# Side-chain substitutions in a minibinder against a bacterial cupin

The target is a bacterial cupin type-2 domain-containing protein.

Target sequence: MPFTHKNLRKDLDDLGSNFDGDPGLEFRAATKALELKESGLAFQRVPPNYRFPYGHTHETQEEVYVVVGGGGRMAIDDEVIDLAQWDAVRVPPSSWRSYEAGPEGLELLIVGAPNLGDSPRDDVEGSRDWWPGE

Starting binder sequence: MEKTLREIIREILEEVLEEKGYKIVKIDSEEEKDELADYVFMLLMEFKIGPNGYGITVKGNEVYLDGDKPAKEMIKNLIEMFLEEIKEKRQ

In silico complex, binder last:
């Protein structure tokens, strides 16, 4: 196949609304839809003033978060940083991360390195309501 | 109408609790069950970002890996692992 082409918000299902109570999250996984072999891609929107309900970490996958709209804050291990449009944040494996939207919401592209394993537990761990100092 | 992946995860959670819950940990409230289902769903979504993840297909009430491998046991194993973590946390 020579190439693939998808609009991330028009051509992909929104899985974010599947969370209990439909919290207004938007999540669109592009990796399989684009048939990516050496990288991963997803889009996430967090609604205004909302904190993503989980922190998570990876055993092996490096991720890069690119702010494409709005702003907010990102927590990485024991650090909290402000996010503005076009910021890029590299998060190494083993670092815990989460984020929250400011008053305009937060829109992210999430780029992933190759991951390992046959199951989410081979690479992913989560913690509900994770945030440093809370 | 086809069930969502999240709805199927919640049904599998009920099966695991019925079959094995007393051996691991008891979860009685609908709120706790929904939170566990959300957690398992979140893990599957975070894993789907990477290229070495799997394709998940829902056909009626069944879940398949890469279009033809039943995925129910993998999801049950995830749920059991999370139940063990809850048990350890309560201790």
């Amino acid at each position: 196949m020579p190439f693939t082409h998808k609009n991330l918000r028009k051509d992909l299902d929104d899985l974010g609304s599947n969370f209990d109570g439909d919290p207004g999250l938007e999540f669109r996984a592009a990796t399989k839809a684009l048939e990516l072999k050496e990288s991963g891609l997803a889009f996430q929107r967090v609604p205004p003033n909302y904190r993503f309900p989980y922190g998570h970490t990876h055993e092996t996958q490096e991720e890069v978060y690119v702010v494409v709209g709005g702003g907010g804050r990102m927590a990485i291990d024991d650090e909290v940083i402000d996010l503005a449009q076009w910021d890029a944040v590299r998060v190494p494996p083993s670092s815990w991360r989460s984020y929250e939207a400011g008053p305009e919401g937060l829109e992210l592209l999430i780029v992933g390195a190759p991951n390992l394993g046959d199951s989410p537990r081979d690479d992913v761990e989560g913690s509900r309501d994770w945030w440093p100092g809370e | 109408m086809e069930k969502t992946l999240r709805e199927i995860i919640r049904e599998i959670l009920e099966e695991v609790l019925e079959e094995k819950g007393y051996k691991i940990v008891k979860i009685d409230s609908e709120e706790e069950k929904d939170e566990l289902a959300d957690y398992v769903f979140m893990l599957l979504m975070e894993f789907k970002i990477g290229p070495n993840g799997y394709g998940i297909t829902v056909k009626g009430n069944e879940v398949y890996l890469d279009g033809d491998k039943p995925a129910k046991e993998m999801i049950k194993n995830l749920i059991e692992m999370f139940l063990e973590e809850i048990k350890e946390k309560r201790q």

Every structure and binding outcome described here comes from computational prediction, not measurement.

## Step 1: R6K

Binder Arg6, in helix 1, rests against target Asn18. Substitution by lysine is predicted to be tolerated, without gain, so the parent sequence (the best design so far) is unchanged. Lys6 hydrogen-bonds to the backbone of Asn18, suggesting that either long, positive side chain can serve here.

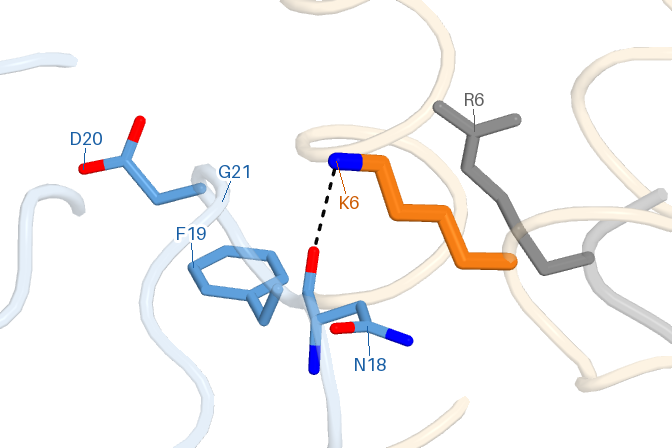
R6K beside target Asn18, Phe19 and Asp20, with the old side chain gray, the new one orange and target residues blue. These views use one predicted model apiece and draw its polar contacts as dashes; the text counts only contacts that most of the models share.

## Step 2: L44H

Binder Leu44, in helix 2, only grazes target Pro120. With histidine, computed binding goes down sharply, and leucine stays. The variant has no reliably predicted placement on the target, so contacts cannot explain the loss. Possibly leucine supports the binder's own fold in a way that a polar ring cannot.

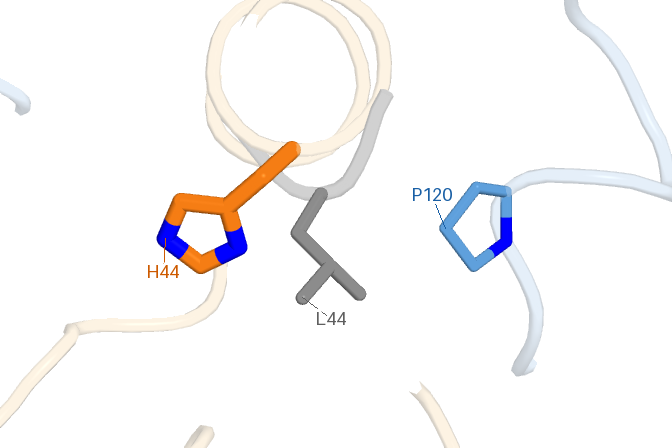
L44H near target Pro120.

## Step 3: L78A

Binder Leu78, in helix 3, lies against target Pro120. Shortening it to alanine leaves computed binding about level, and the parent sequence stands. Ala78 just brushes target Arg121, while binder Phe41 gains target Gly16 and binder Met42 loses target Phe19. The leucine contact appears dispensable in this background.

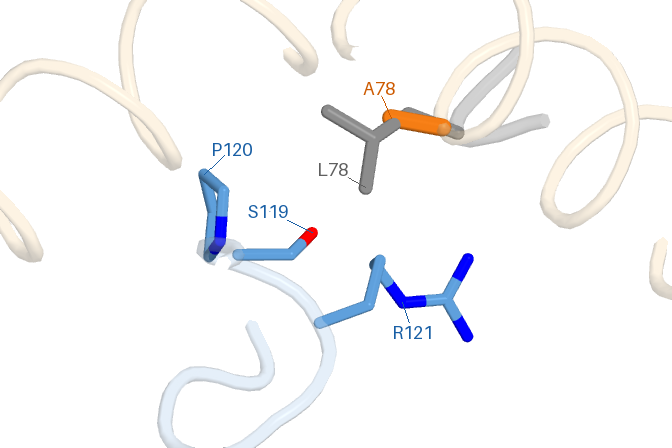
L78A near target Ser119, Pro120 and Arg121.

## Step 4: L78Y

The same binder leucine, next to target Pro120, now becomes tyrosine. This substitution is predicted to be tolerated but is not kept. Tyr78 touches target Ser119 and Pro120, and among other shifts, binder Tyr39 moves a hydrogen bond from the target's Gly126 backbone to Glu125. The site seems to have room for a ring without rewarding it.

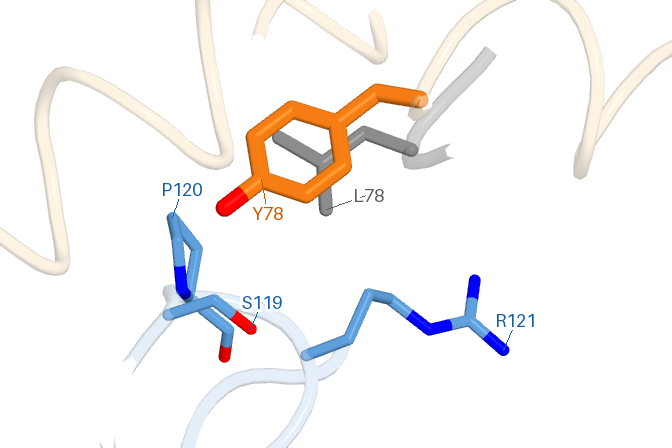
L78Y near target Ser119, Pro120 and Arg121.

## Step 5: K48S

Binder Lys48, near the end of helix 2, contacts target Ala29 and hydrogen-bonds through its backbone to target Thr31. With serine, the modelled interaction gets much stronger, and K48S enters the parent sequence.

Ser48 itself only skims target Phe27, Ala29 and Thr31. Elsewhere, binder Phe41 and Ile56 reach target Gly16 and Leu15, while binder Leu43 and Phe47 lose target Glu125 and Val124. The benefit probably comes from removing a long, charged side chain from a partly nonpolar patch, letting the binder settle differently.

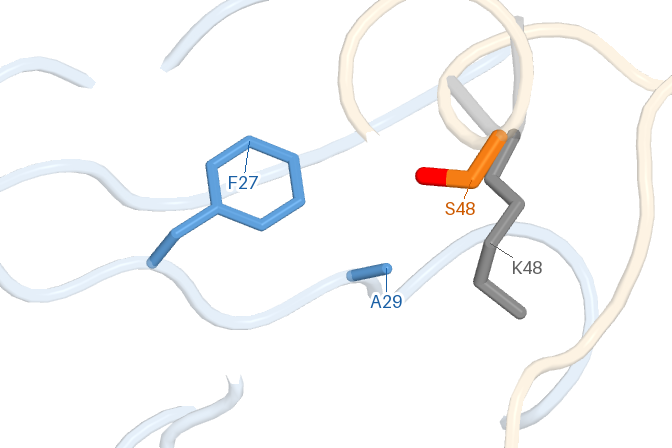
K48S beside target Phe27 and Ala29.

## Step 6: Y54L

The binder's Tyr54, in a loop, hydrogen-bonds to the backbone of target Asp118. Leucine here is expected to reduce affinity and is not adopted. Leu54 makes only glancing contact with target Lys32. Binder Asp66 gains a salt bridge to that lysine, but binder Phe47 loses its backbone hydrogen bond to target Asn115 and its contact with Asp118. A branched, nonpolar side chain may shift the loop and its neighbours unfavorably.

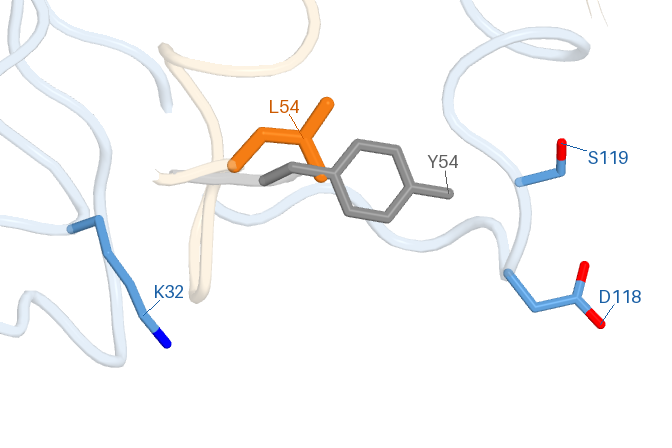
Y54L with target Lys32, Asp118 and Ser119.

## Step 7: F82L

Binder Phe82, in helix 3, leans on target Arg121. Leucine is predicted to be advantageous and is carried forward. Leu82 still touches Arg121, while backbone hydrogen bonds rearrange elsewhere: binder Ile49 trades target Thr31 and Leu41 for Gln61, and binder Gly50 takes up Thr31. Removing the bulky ring may let the helices seat more comfortably.

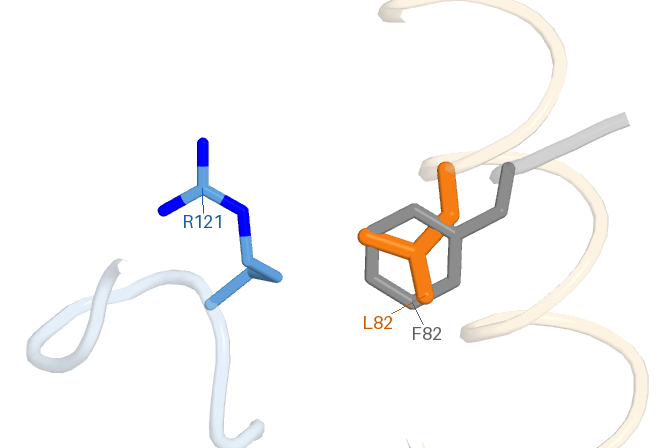
F82L beside target Arg121.

## Step 8: L82Q

Binder Leu82, in contact with target Arg121, is exchanged for polar glutamine. Computed binding hardly moves, and leucine remains. Gln82 has no persistent contact with the target, which suggests that the previous gain owes more to losing phenylalanine than to any interaction between leucine and Arg121.

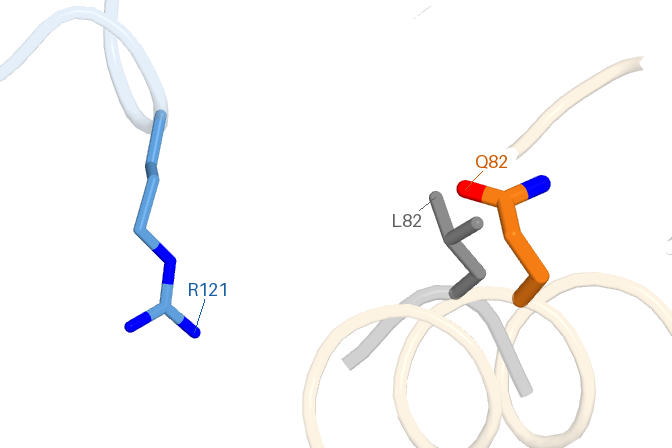
L82Q near target Arg121.

## Step 9: P51Q

Binder Pro51, in the loop after helix 2, nestles against target Lys37, Ser39 and Pro114, with a backbone hydrogen bond to target Lys32. The modelled interaction gets weaker with glutamine, so proline is retained.

Gln51 touches target Lys37 and Glu38 and adds a backbone bond to target Asn115, but leaves Ser39 and Pro114. Binder Phe47 also loses its hold on Asn115. Proline's compact, rigid ring probably both fits this surface and shapes the loop.

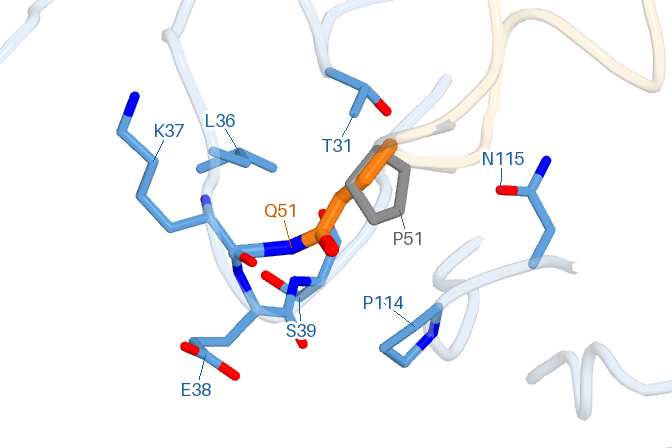
P51Q among target Lys37, Glu38, Ser39, Pro114 and Asn115.

## Step 10: N52S

Binder Asn52, in the same loop, sits against target Asn115 and forms hydrogen bonds with it and with the backbone of target Gly117. Serine is predicted to be tolerated, leaving the parent sequence as it is. Ser52 loses the Gly117 bond but keeps those to Asn115 and adds another, so one small polar residue apparently stands in for the other.

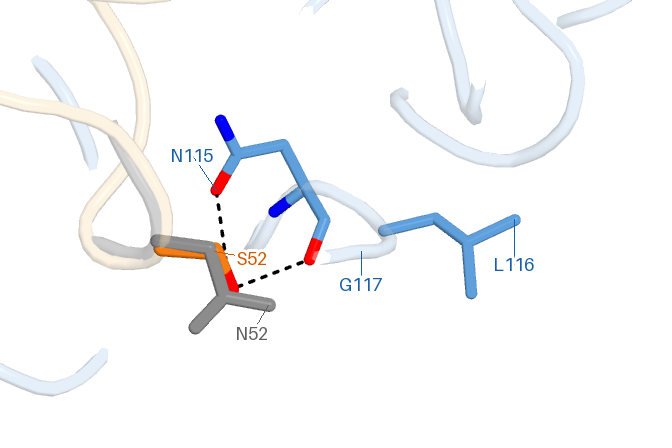
N52S beside target Asn115, Leu116 and Gly117.

## Step 11: Y54G

Glycine replaces binder Tyr54, removing the side chain that bonds to the backbone of target Asp118. The modelled interaction is about as strong as before, and tyrosine stays. Gly54 scarcely reaches target Lys32. The tyrosine hydrogen bond thus looks dispensable, and the penalty in step 6 more likely reflects leucine itself, although the parent sequence differs between the two steps.

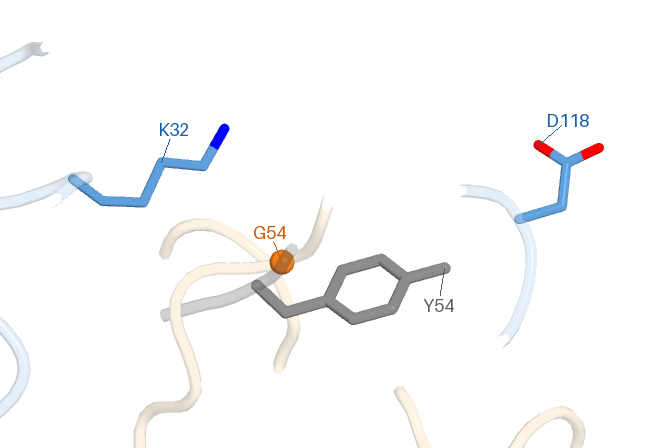
Y54G with target Lys32 and Asp118.

## Step 12: L78S

Binder Leu78 now touches both Pro120 and Arg121 of the target. Serine is predicted to be damaging and is set aside. Ser78 makes no lasting target contact, and binder Met45 loses target Phe19 and Leu25. Since alanine is tolerated in step 3, small size alone is an unlikely cause. Serine's polarity may be responsible, or position 78 may matter more after the intervening substitutions.

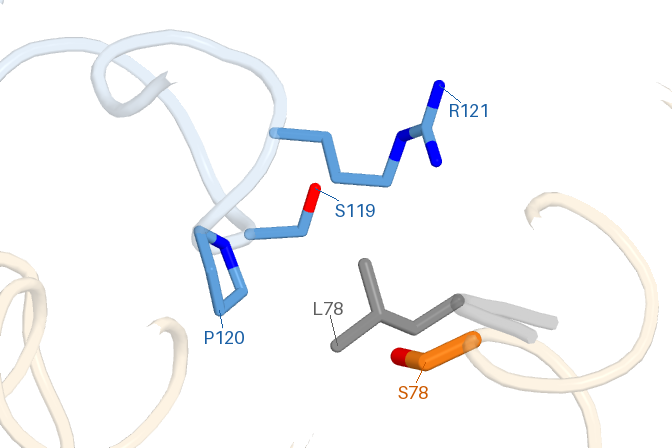
L78S near target Ser119, Pro120 and Arg121.

## Step 13: F47H

Binder Phe47, in helix 2, lies along target Asn115, Asp118, Ser119 and Pro120, with a backbone hydrogen bond to Asn115. Histidine is expected to enhance affinity and joins the parent sequence.

His47 keeps that bond and the Pro120 contact, and it adds a hydrogen bond to the backbone of target Gly117. Binder Met74 also reaches Pro120. This target loop likely suits a smaller ring that offers both a flat face and a polar partner for its backbone.

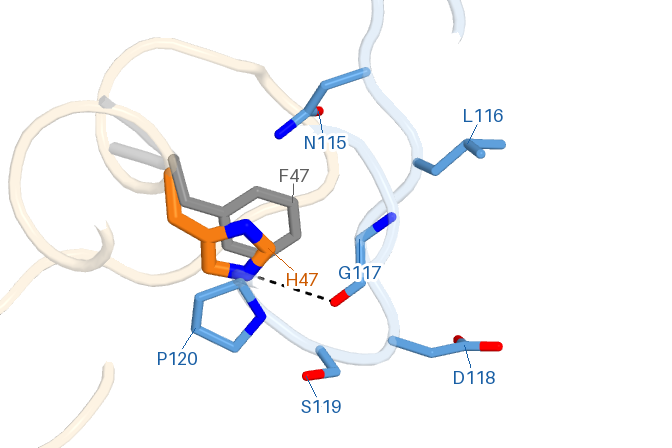
F47H along the target loop from Asn115 to Pro120.

## Step 14: P51Q

Glutamine replaces binder Pro51 again, now with His47 present and the proline touching target Lys37, Glu38, Ser39 and Pro114. Computed binding goes down steeply, and the substitution is dropped. Gln51 hydrogen-bonds to the backbone of Ser39, but binder His47 loses both its bond and its contact with target Gly117. As in step 9, proline seems to help hold binder residue 47 in place.

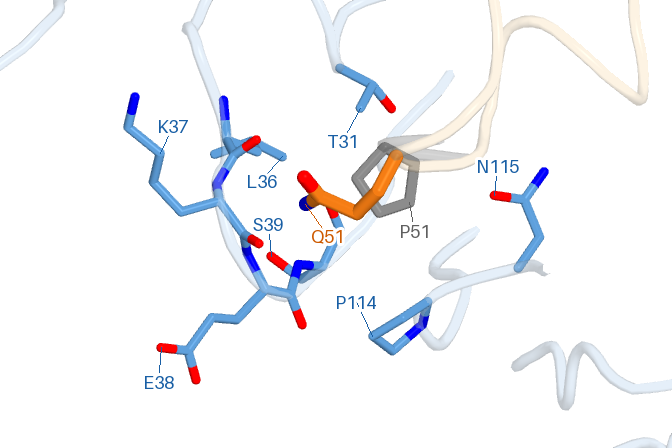
P51Q among target Lys37, Glu38, Ser39, Pro114 and Asn115.

## Step 15: E35D

Binder Glu35, in helix 2, forms a salt bridge with target Arg128 and a backbone hydrogen bond to the target's Tyr54. Aspartate is expected to leave affinity about the same, so glutamate is kept. Asp35 preserves both interactions, suggesting that the flexible arginine accommodates either length of acidic side chain.

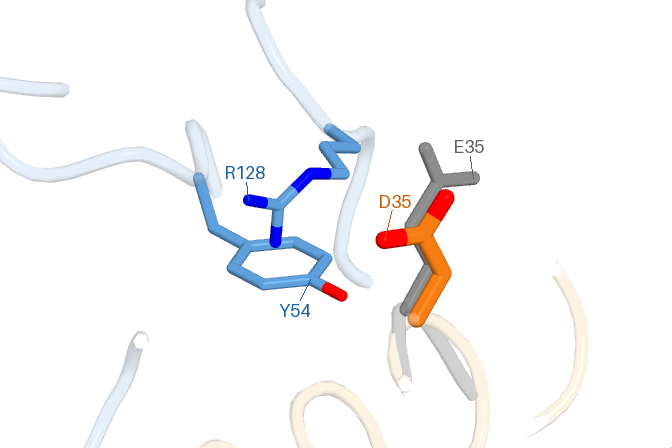
E35D beside target Tyr54 and Arg128.

## Step 16: L78M

Binder Leu78, resting on target Pro120, becomes methionine. The modelled interaction gets weaker, and leucine stays. Met78 still touches Pro120, but binder Met74 no longer does, and binder Leu5 and Met45 lose target Leu15. Given the earlier tolerance of tyrosine, bulk alone is a poor explanation; this parent sequence may depend more on leucine's particular shape.

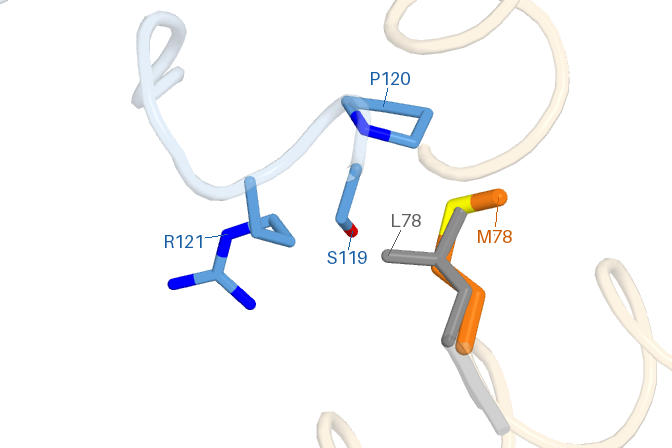
L78M near target Ser119, Pro120 and Arg121.

## The resulting design and the target's preferences

The best design combines K48S, F82L and F47H. Its computed binding is far stronger than that of the start, and its interface is confidently predicted.

Final binder sequence: MEKTLREIIREILEEVLEEKGYKIVKIDSEEEKDELADYVFMLLMEHSIGPNGYGITVKGNEVYLDGDKPAKEMIKNLIEMLLEEIKEKRQ

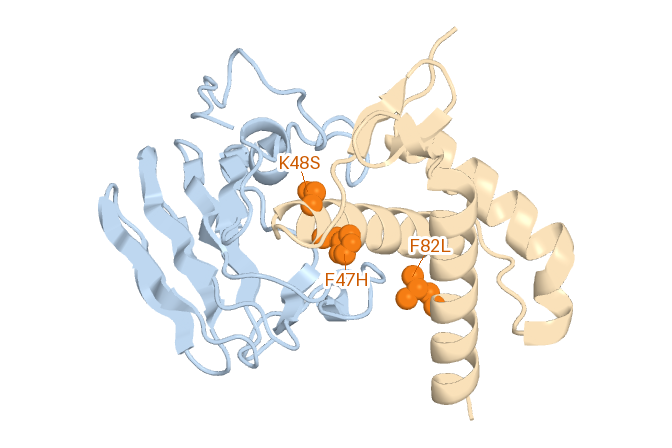
The final complex, with the target pale blue, the binder pale orange and the side chains that differ from the start as orange spheres.

The predictions favor an interface built on binder helix 2. Its Tyr39, Phe41, Met42, Met45 and Ile49 cover a largely nonpolar target surface that includes Leu15, Phe19, Phe27, Tyr54 and Ile110, though no step varies those binder residues. Acidic binder residues 35 and 85 pair with target Arg128 and Arg121, and either acid serves at 35.

Around the end of that helix, the predictions favor a hydrogen-bonding ring at binder position 47, a small residue such as serine at 48 and proline at 51, with asparagine or serine at 52. They also favor keeping leucine at 44 and 78, and prefer leucine or glutamine to phenylalanine at 82.

They argue against histidine at 44, lysine at 48, glutamine at 51, leucine at 54 and, in the later backgrounds, serine or methionine at 78. Slight contact with the target does not make a position safe to change, and a new hydrogen bond may not repay the interactions lost around it.